A tyrosine lies in the middle of this site on the Death-on-curing protein from Eubacteriales, surrounded by helices that present nonpolar side chains with charged ones among them. All the structures and binding effects described here are computed rather than measured.

Target sequence: MKRISVEQVIKLHDKLVGATGGHTGVRDFKLLESALNNAYATFDGRDLYEALEAKCANICFCMVYNHPFIDGNKRIGLYVMLILLEYNEMKLDFSQDDLVDLGLGIANGTYKQDYIQKWIIDHKV

Starting minibinder: MLEEQFGLDKLKKLMEFVLIVMEAAKEYKKIKEDKSLSEKEKEEKIRELKRRAARELEEVENQ

A model of the two together, with the target as the first chain:
Amino acid sequence: MKRISVEQVIKLHDKLVGATGGHTGVRDFKLLESALNNAYATFDGRDLYEALEAKCANICFCMVYNHPFIDGNKRIGLYVMLILLEYNEMKLDFSQDDLVDLGLGIANGTYKQDYIQKWIIDHKV
Amino acid sequence: MLEEQFGLDKLKKLMEFVLIVMEAAKEYKKIKEDKSLSEKEKEEKIRELKRRAARELEEVENQ
Repeated sequence: MKRISVEQVIKLHDKLVGATGGHTGVRDFKLLESALNNAYATFDGRDLYEALEAKCANICFCMVYNHPFIDGNKRIGLYVMLILLEYNEMKLDFSQDDLVDLGLGIANGTYKQDYIQKWIIDHKV
Repeated sequence: MLEEQFGLDKLKKLMEFVLIVMEAAKEYKKIKEDKSLSEKEKEEKIRELKRRAARELEEVENQ
């Protein structure tokens, strides 16, 4: 799977916050590293999250839940997820209403990791 | 780097999607928390918010 580094995520976050205002900066580097690396964890030599959609959903959720940045954790979580899905050539078919509903559910906390993964699976071509 | 491997136009388009949906989420919260609105007024404002956000996303998609 093609991955994204901590350094790349920080650069993306700077641009994202710069476009909308808010404070740049990492609140907790260990929590940022954890949010990006947890998806690749193994147990007994097996991936804890085997599928691409499981990994991307885990990254999005951990970015939101770990709160590694001062601002924009929900924005960067969704952004990194969409980048990783496209970077790894997952073809999705969703309406604009479906994307709005995803963003609302993430932002208001009703969509946890399992729901985010299900959303990706439900829109997979 | 990522910009070279992924494409600056794709990164910009995805960023615009994220900004549109997250701005809609802020507005949604304001509507839900507005004590001056009836439940019917909140429902109407939320419907218009969702329609507007979807139109903005479609405009970005068609660029």

The binder has 63 residues in three helices. Helix 1 rests near the target's Leu12, Ile83 and Tyr87. Helix 2 runs across target Tyr79 toward Gly103 and Leu104, and helix 3 covers target Gln96 and Val100. Each variant is made from the best design so far, called the reference, and compared with it.

Predicted affinity after editing Leu57 to Met stands below that of the reference. In helix 3, leucine lies against the target's Gln96 and Leu99, and methionine keeps both while reaching Val100. However, binder Met22 loses target Leu78. That loss, or the cost of ordering a more flexible side chain, may outweigh the added reach.

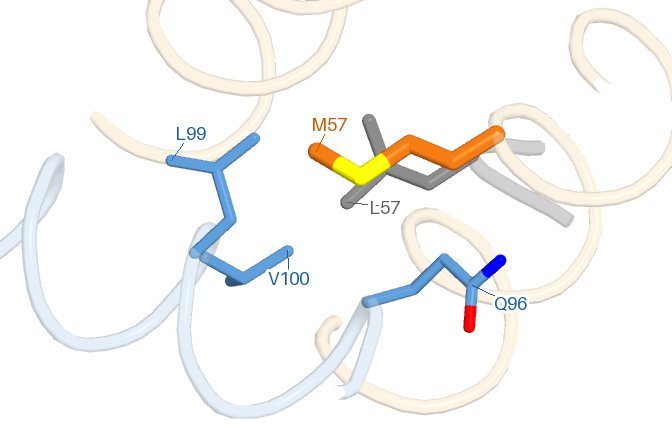
Leu57 to Met beside Gln96, Leu99 and Val100, with the old side chain gray, the new one orange and target residues blue. Here and below, any dashes link polar atoms that lie close in one sampled model; the text follows the consensus of the predictions, so the two can differ.

Against the reference, the Ala25 to Ile variant loses on predicted affinity. This helix 2 alanine only grazes target Gly103, Leu104 and Ala107, whereas isoleucine presses against them. Meanwhile, binder Leu19 and Met22 lose target Leu16 and Leu78, and binder Lys29 nears the like-charged target Lys74. The extra bulk may disturb how the helix sits.

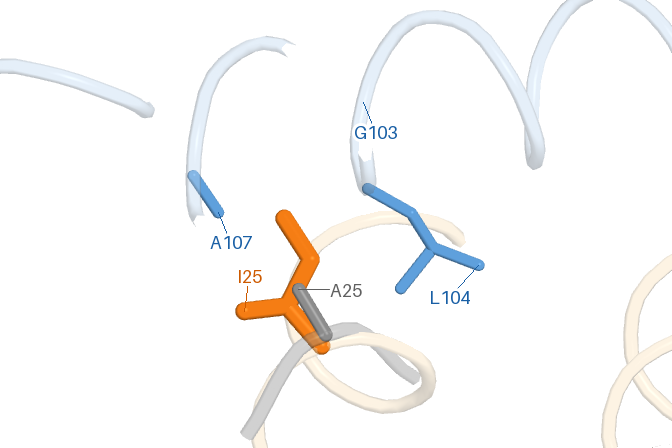
Ala25 to Ile, with target Gly103, Leu104 and Ala107.

For Phe6 to Tyr, Leu14 to Tyr and Ala24 to Leu together, computed affinity goes down. In helix 2, Tyr14 adds a hydrogen bond to target Glu86, and Leu24 reaches target Val100 and Leu104. In helix 1, Tyr6 gives up Glu86. Placing hydroxyls in a nonpolar patch may be costly, but no single edit can be blamed.

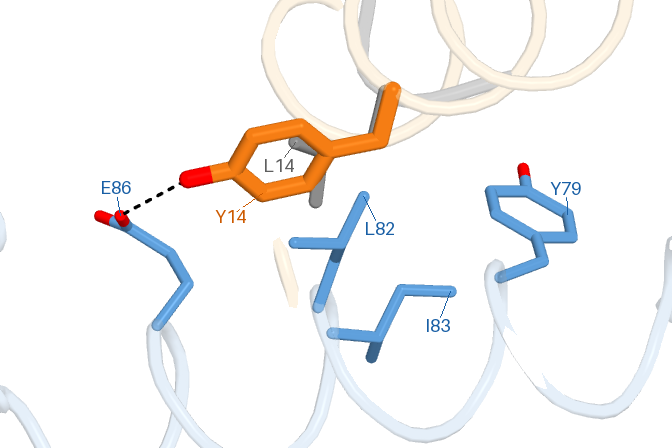
Leu14 to Tyr, with target Tyr79, Leu82, Ile83 and Glu86.

Combining Leu2 to Phe, Glu3 to Pro and Leu14 to Glu appears to impair predicted binding severely. No reliable placement of the binder emerges, so only the old contacts guide us. Proline cannot replace Glu3's salt bridge to target Lys15, and Glu14 puts a charge where leucine met the target's Tyr79, Leu82 and Ile83. Either could contribute.

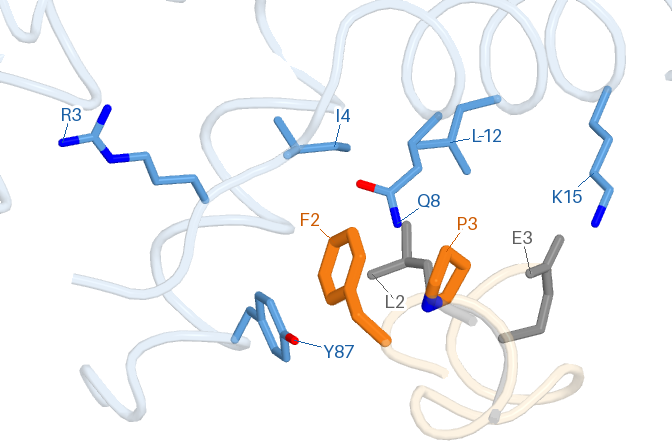
Leu2 to Phe and Glu3 to Pro, with target residues including Leu12, Lys15 and Tyr87.

Modelled affinity after Lys10 to His, Met15 to Val and Leu57 to Tyr stands far below that of the reference. Again the binder's position is uncertain. In helix 2, a mostly neutral histidine would probably forfeit Lys10's salt bridge to target Glu86. Valine is shorter, and less suited to a helix, than the methionine spanning target Leu16 and Tyr79.

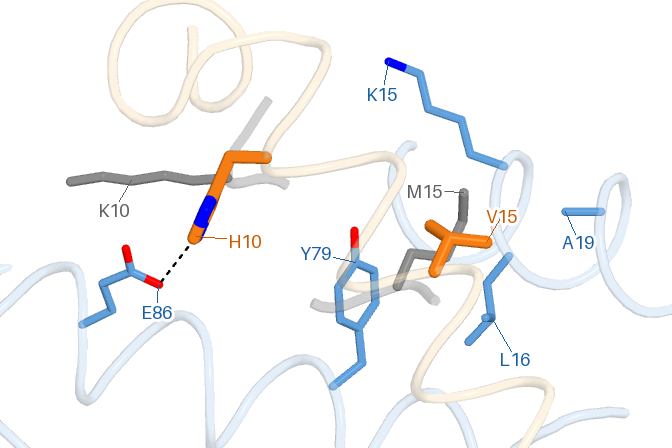
Met15 to Val and Lys10 to His, with target Lys15, Leu16, Ala19, Tyr79 and Glu86.

Against the reference, the Ala24 to Asp variant loses heavily on predicted affinity. Both side chains merely brush target Leu104, so direct contacts explain little, though binder Ala54 and Leu57 lose target Gln96 and Leu99. Aspartate is a poor helix former and costly to shield from water, so it may unsettle the binder's own fold.

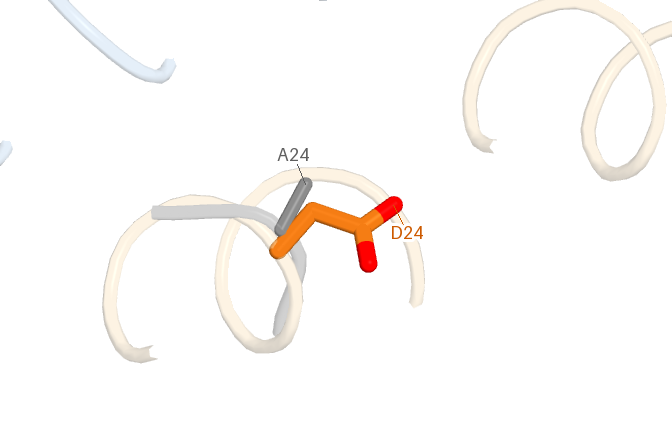
Ala24 to Asp, with no target residue near enough to draw.

With Met15 to Phe, computed affinity stays about flat. The ring keeps methionine's contacts with target Leu16 and Tyr79 and adds Lys15 and Ala19, while binder Leu19 lets go of Leu16. The gain and loss may cancel, and methionine stays.

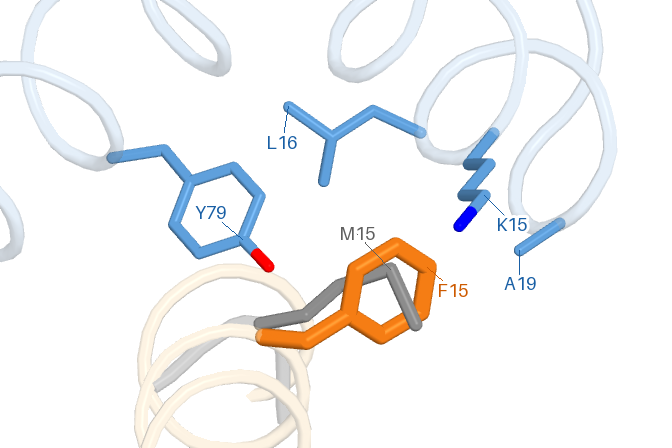
Met15 to Phe, with target Lys15, Leu16, Ala19 and Tyr79.

Tyr28 to Phe appears to have little effect on predicted binding. Either ring, late in helix 2, leans on target Leu104, which suggests that the hydroxyl contributes little. The reference keeps tyrosine.

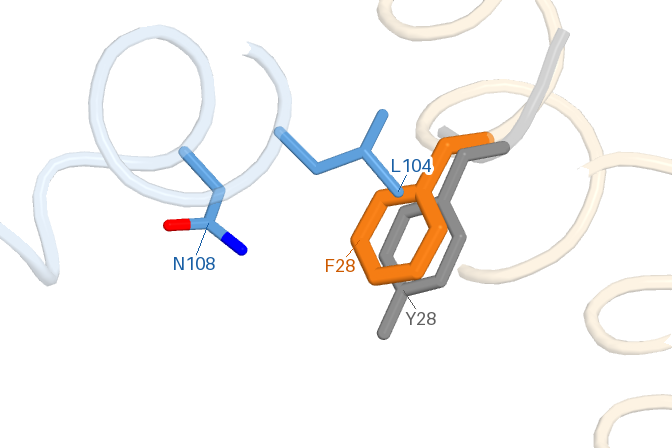
Tyr28 to Phe, with target Leu104 and Asn108.

Predicted affinity after Glu3 to Thr, Phe6 to Gln and Met15 to Phe stands below that of the reference. Thr3 loses the salt bridge to target Lys15, and Gln6 leaves the target's Ile83, Glu86 and Tyr87. Nearby, binder Gln5 loses its hydrogen bond and Lys10 its salt bridge. Since Phe15 alone is neutral, the helix 1 edits are the likely cause.

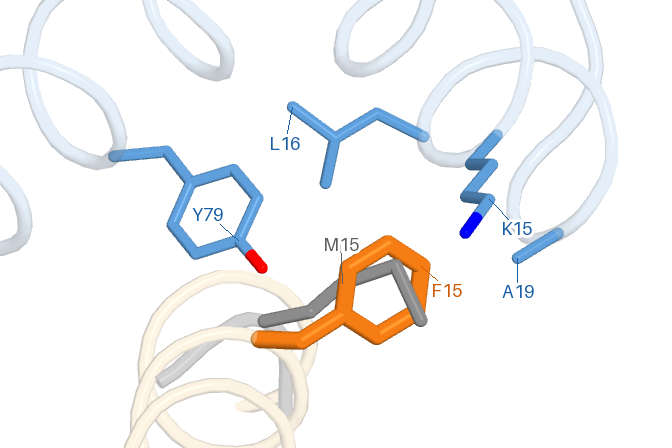
Met15 to Phe in this variant, with target Lys15, Leu16, Ala19 and Tyr79.

Against the reference, the Leu57 to Tyr variant roughly ties on modelled affinity and is not kept. Tyrosine still covers target Gln96 and Leu99, while helix 2 gains some contacts and sheds others. The earlier large loss involving Tyr57 therefore probably depends on His10, Val15 or the combination.

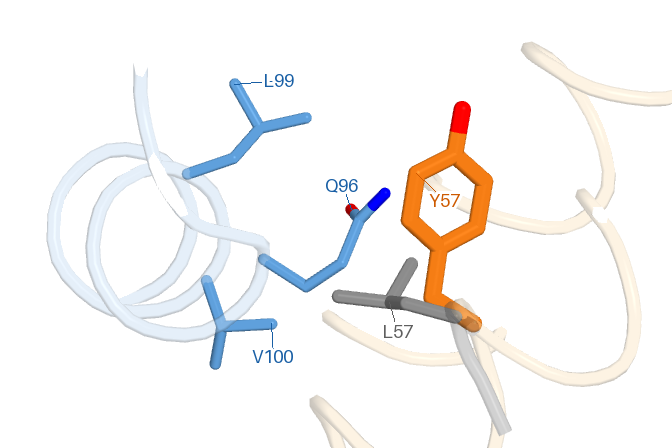
Leu57 to Tyr, with target Gln96, Leu99 and Val100.

For Gln5 to Glu, Met22 to Phe and Glu58 to Gln together, computed affinity goes up. Glu5 preserves the hydrogen bond to target Tyr87, and Gln58 remains against target Gln96. In helix 2, Phe22 keeps target Lys74, Arg75 and Leu78 and trades Gly103 for Ala107. A flat ring plausibly suits the leucine and the long carbon stems of those basic residues, although its contribution is not isolated. All three edits enter the new reference.

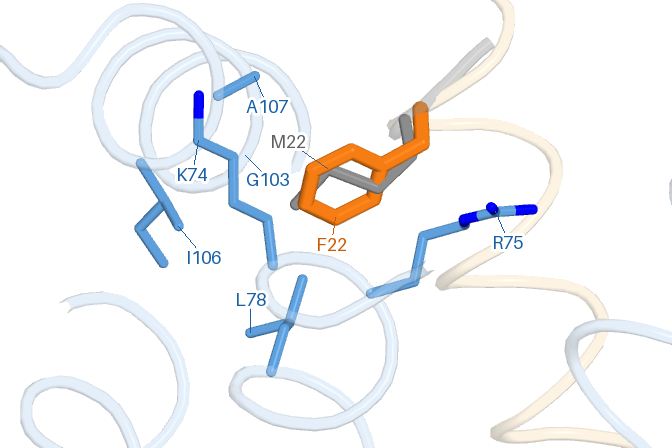
Met22 to Phe, with target Lys74, Arg75, Leu78, Gly103, Ile106 and Ala107.

Gln58 to Met appears to leave predicted binding about unchanged. This helix 3 position touches target Gln96 either way. Binder Glu61 gains a hydrogen bond to that glutamine while binder Leu19 loses target Thr20, perhaps an even exchange. Gln58 stays.

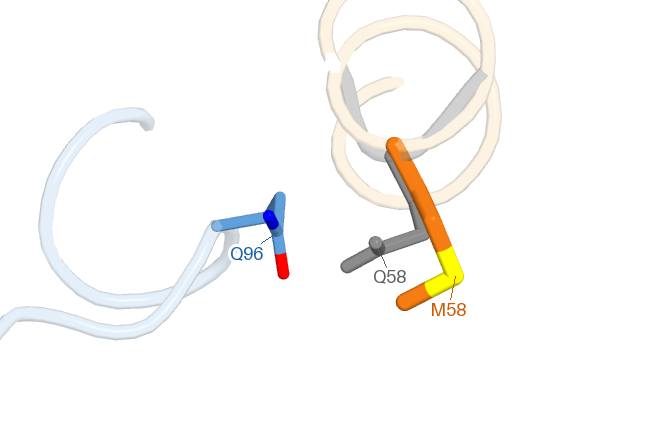
Gln58 to Met, with target Gln96.

Expected affinity after Leu2 to Glu, Met15 to Arg and Leu57 to Val stands about level with that of the reference. Arg15 retains methionine's packing, presumably through its long stem, and hydrogen bonds to target Tyr79. Glu2 loses target Leu12, Val57 loses target Leu99, and Glu5's hydrogen bond disappears. Binder Met1 settles onto target Ile83 and Tyr87, possibly compensating. None of these edits is kept.

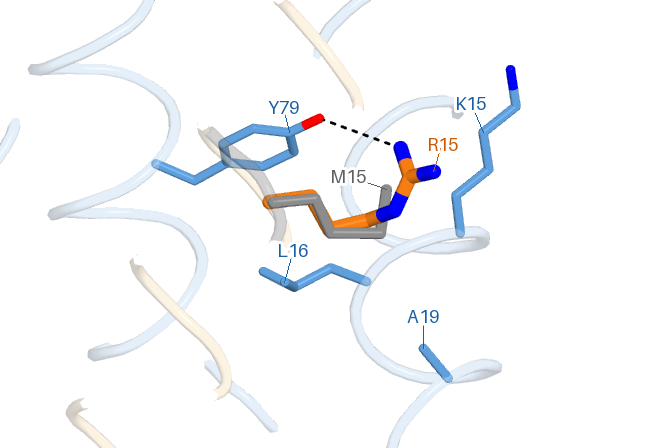
Met15 to Arg, with target Lys15, Leu16, Ala19 and Tyr79.

Against the reference, the variant with Leu2 to Val, Met15 to Leu and Ala25 to Trp loses by a wide margin on predicted affinity. Val2 shifts to target Ile4 and Gln8, and Leu15 drops target Lys15. Trp25 meets target Leu104 and Ala107 as binder Leu19 and Val21 lose target Leu16 and Leu99. The resemblance to Ile25 suggests crowding, though the other edits may share the cost.

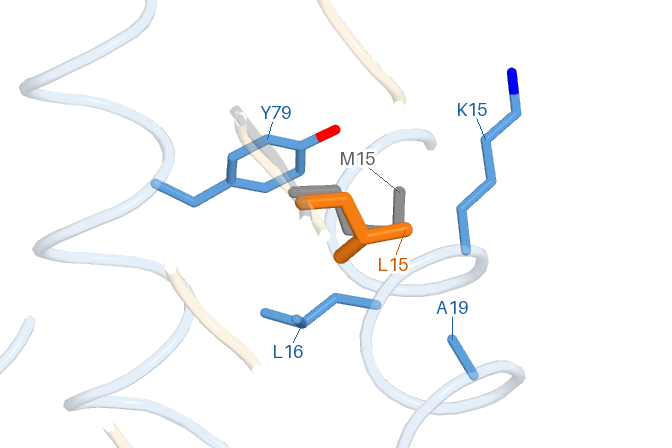
Met15 to Leu, with target Lys15, Leu16, Ala19 and Tyr79.

With Phe6 to Lys, computed affinity falls. The ring lies against target Ile83, Glu86 and Tyr87, but lysine finds no lasting partner, even with that glutamate available. Binder Leu2 also loses its packing and Glu3 its salt bridge. As with Gln6, removing the nonpolar side chain seems to loosen helix 1.

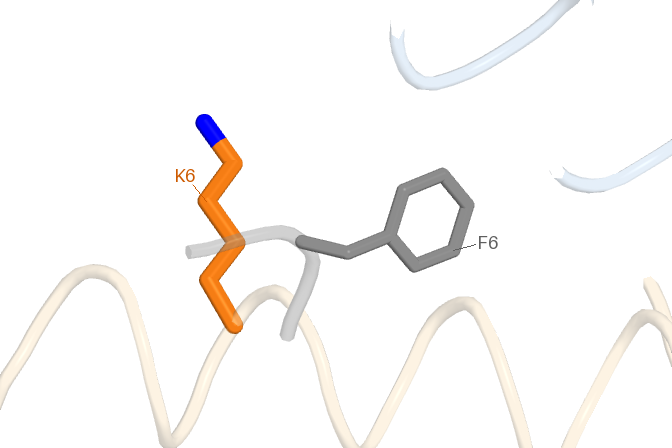
Phe6 to Lys, with the old binder overlaid on the new pose and no target residue near enough to draw.

Combining Leu2 to Val, Glu5 to Met and Phe22 to Asp appears to impair predicted binding. Asp22 forms a salt bridge with target Arg75 but gives up Lys74, Leu78 and Ala107. Val2 leaves target Tyr87, and Met5 lacks the hydrogen bond to it. The new charge pair apparently cannot repay these combined losses.

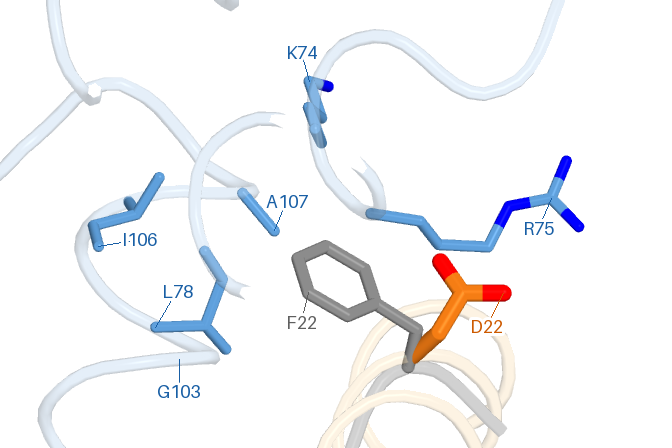
Phe22 to Asp, with target residues including Lys74, Arg75, Leu78 and Ala107.

Predicted affinity after Val21 to Leu stands above that of the reference. From the middle of helix 2, leucine keeps target Leu99 and Gly103 and extends to Val100, although binder Leu19 loses target Leu16. Glycine's lack of a side chain probably leaves room that leucine fills better, and leucine also favors a helix more than valine does. This variant becomes the reference.

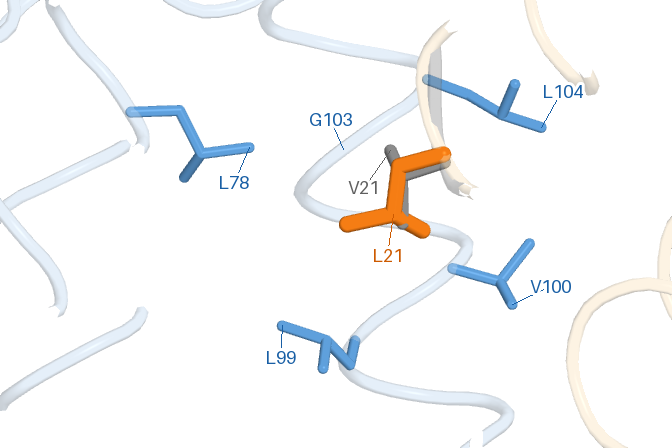
Val21 to Leu, with target Leu78, Leu99, Val100, Gly103 and Leu104.

Against the reference, the Phe6 to Leu variant roughly ties on predicted affinity. Leucine retains only target Glu86, but binder Leu2 picks up target Ile83, Leu14 reaches target Glu86, and Glu5 pairs with target Lys2. Neighbors seem able to compensate for a smaller nonpolar residue. Phe6 stays.

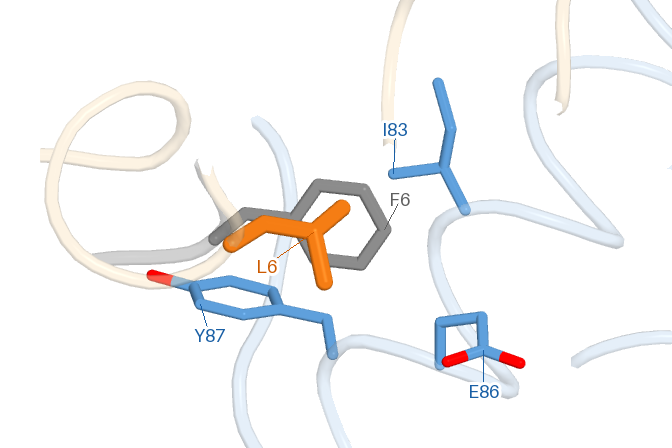
Phe6 to Leu, with target Ile83, Glu86 and Tyr87.

The best design overall carries Gln5 to Glu, Val21 to Leu, Met22 to Phe and Glu58 to Gln. It is predicted to bind better than the start, with a confidently modelled interface.

Final sequence: MLEEEFGLDKLKKLMEFVLILFEAAKEYKKIKEDKSLSEKEKEEKIRELKRRAARELQEVENQ

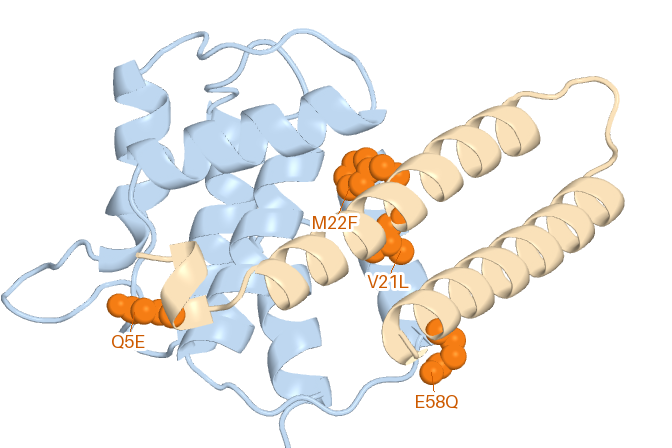
The final complex, with the target pale blue, the binder pale orange and side chains that differ from the start as orange spheres.

The predictions favor a continuous nonpolar face on binder helix 2. Leu11, Leu14, Met15 and Val18 gather around target Tyr79, Leu21 covers target Leu99, Val100 and Gly103, and Phe22 lies by target Arg75 and Leu78. Leucine at 21 is supported by a single edit, and the ring at 22 only in combination. Helix 1 needs a nonpolar anchor at position 6, either Phe or Leu, flanked in the best design by polar links to target Lys15, Glu86 and Tyr87.

Binder positions 15, 28 and 58 allow some latitude, while 57 accepts Tyr but fares worse with Met. The predictions argue against bulk at 25, aspartate at 24 and lysine at 6, and less directly against charge at 14 or 22. On this target, a larger side chain is favored only where it fits without costing too much of the packing along the rest of the interface.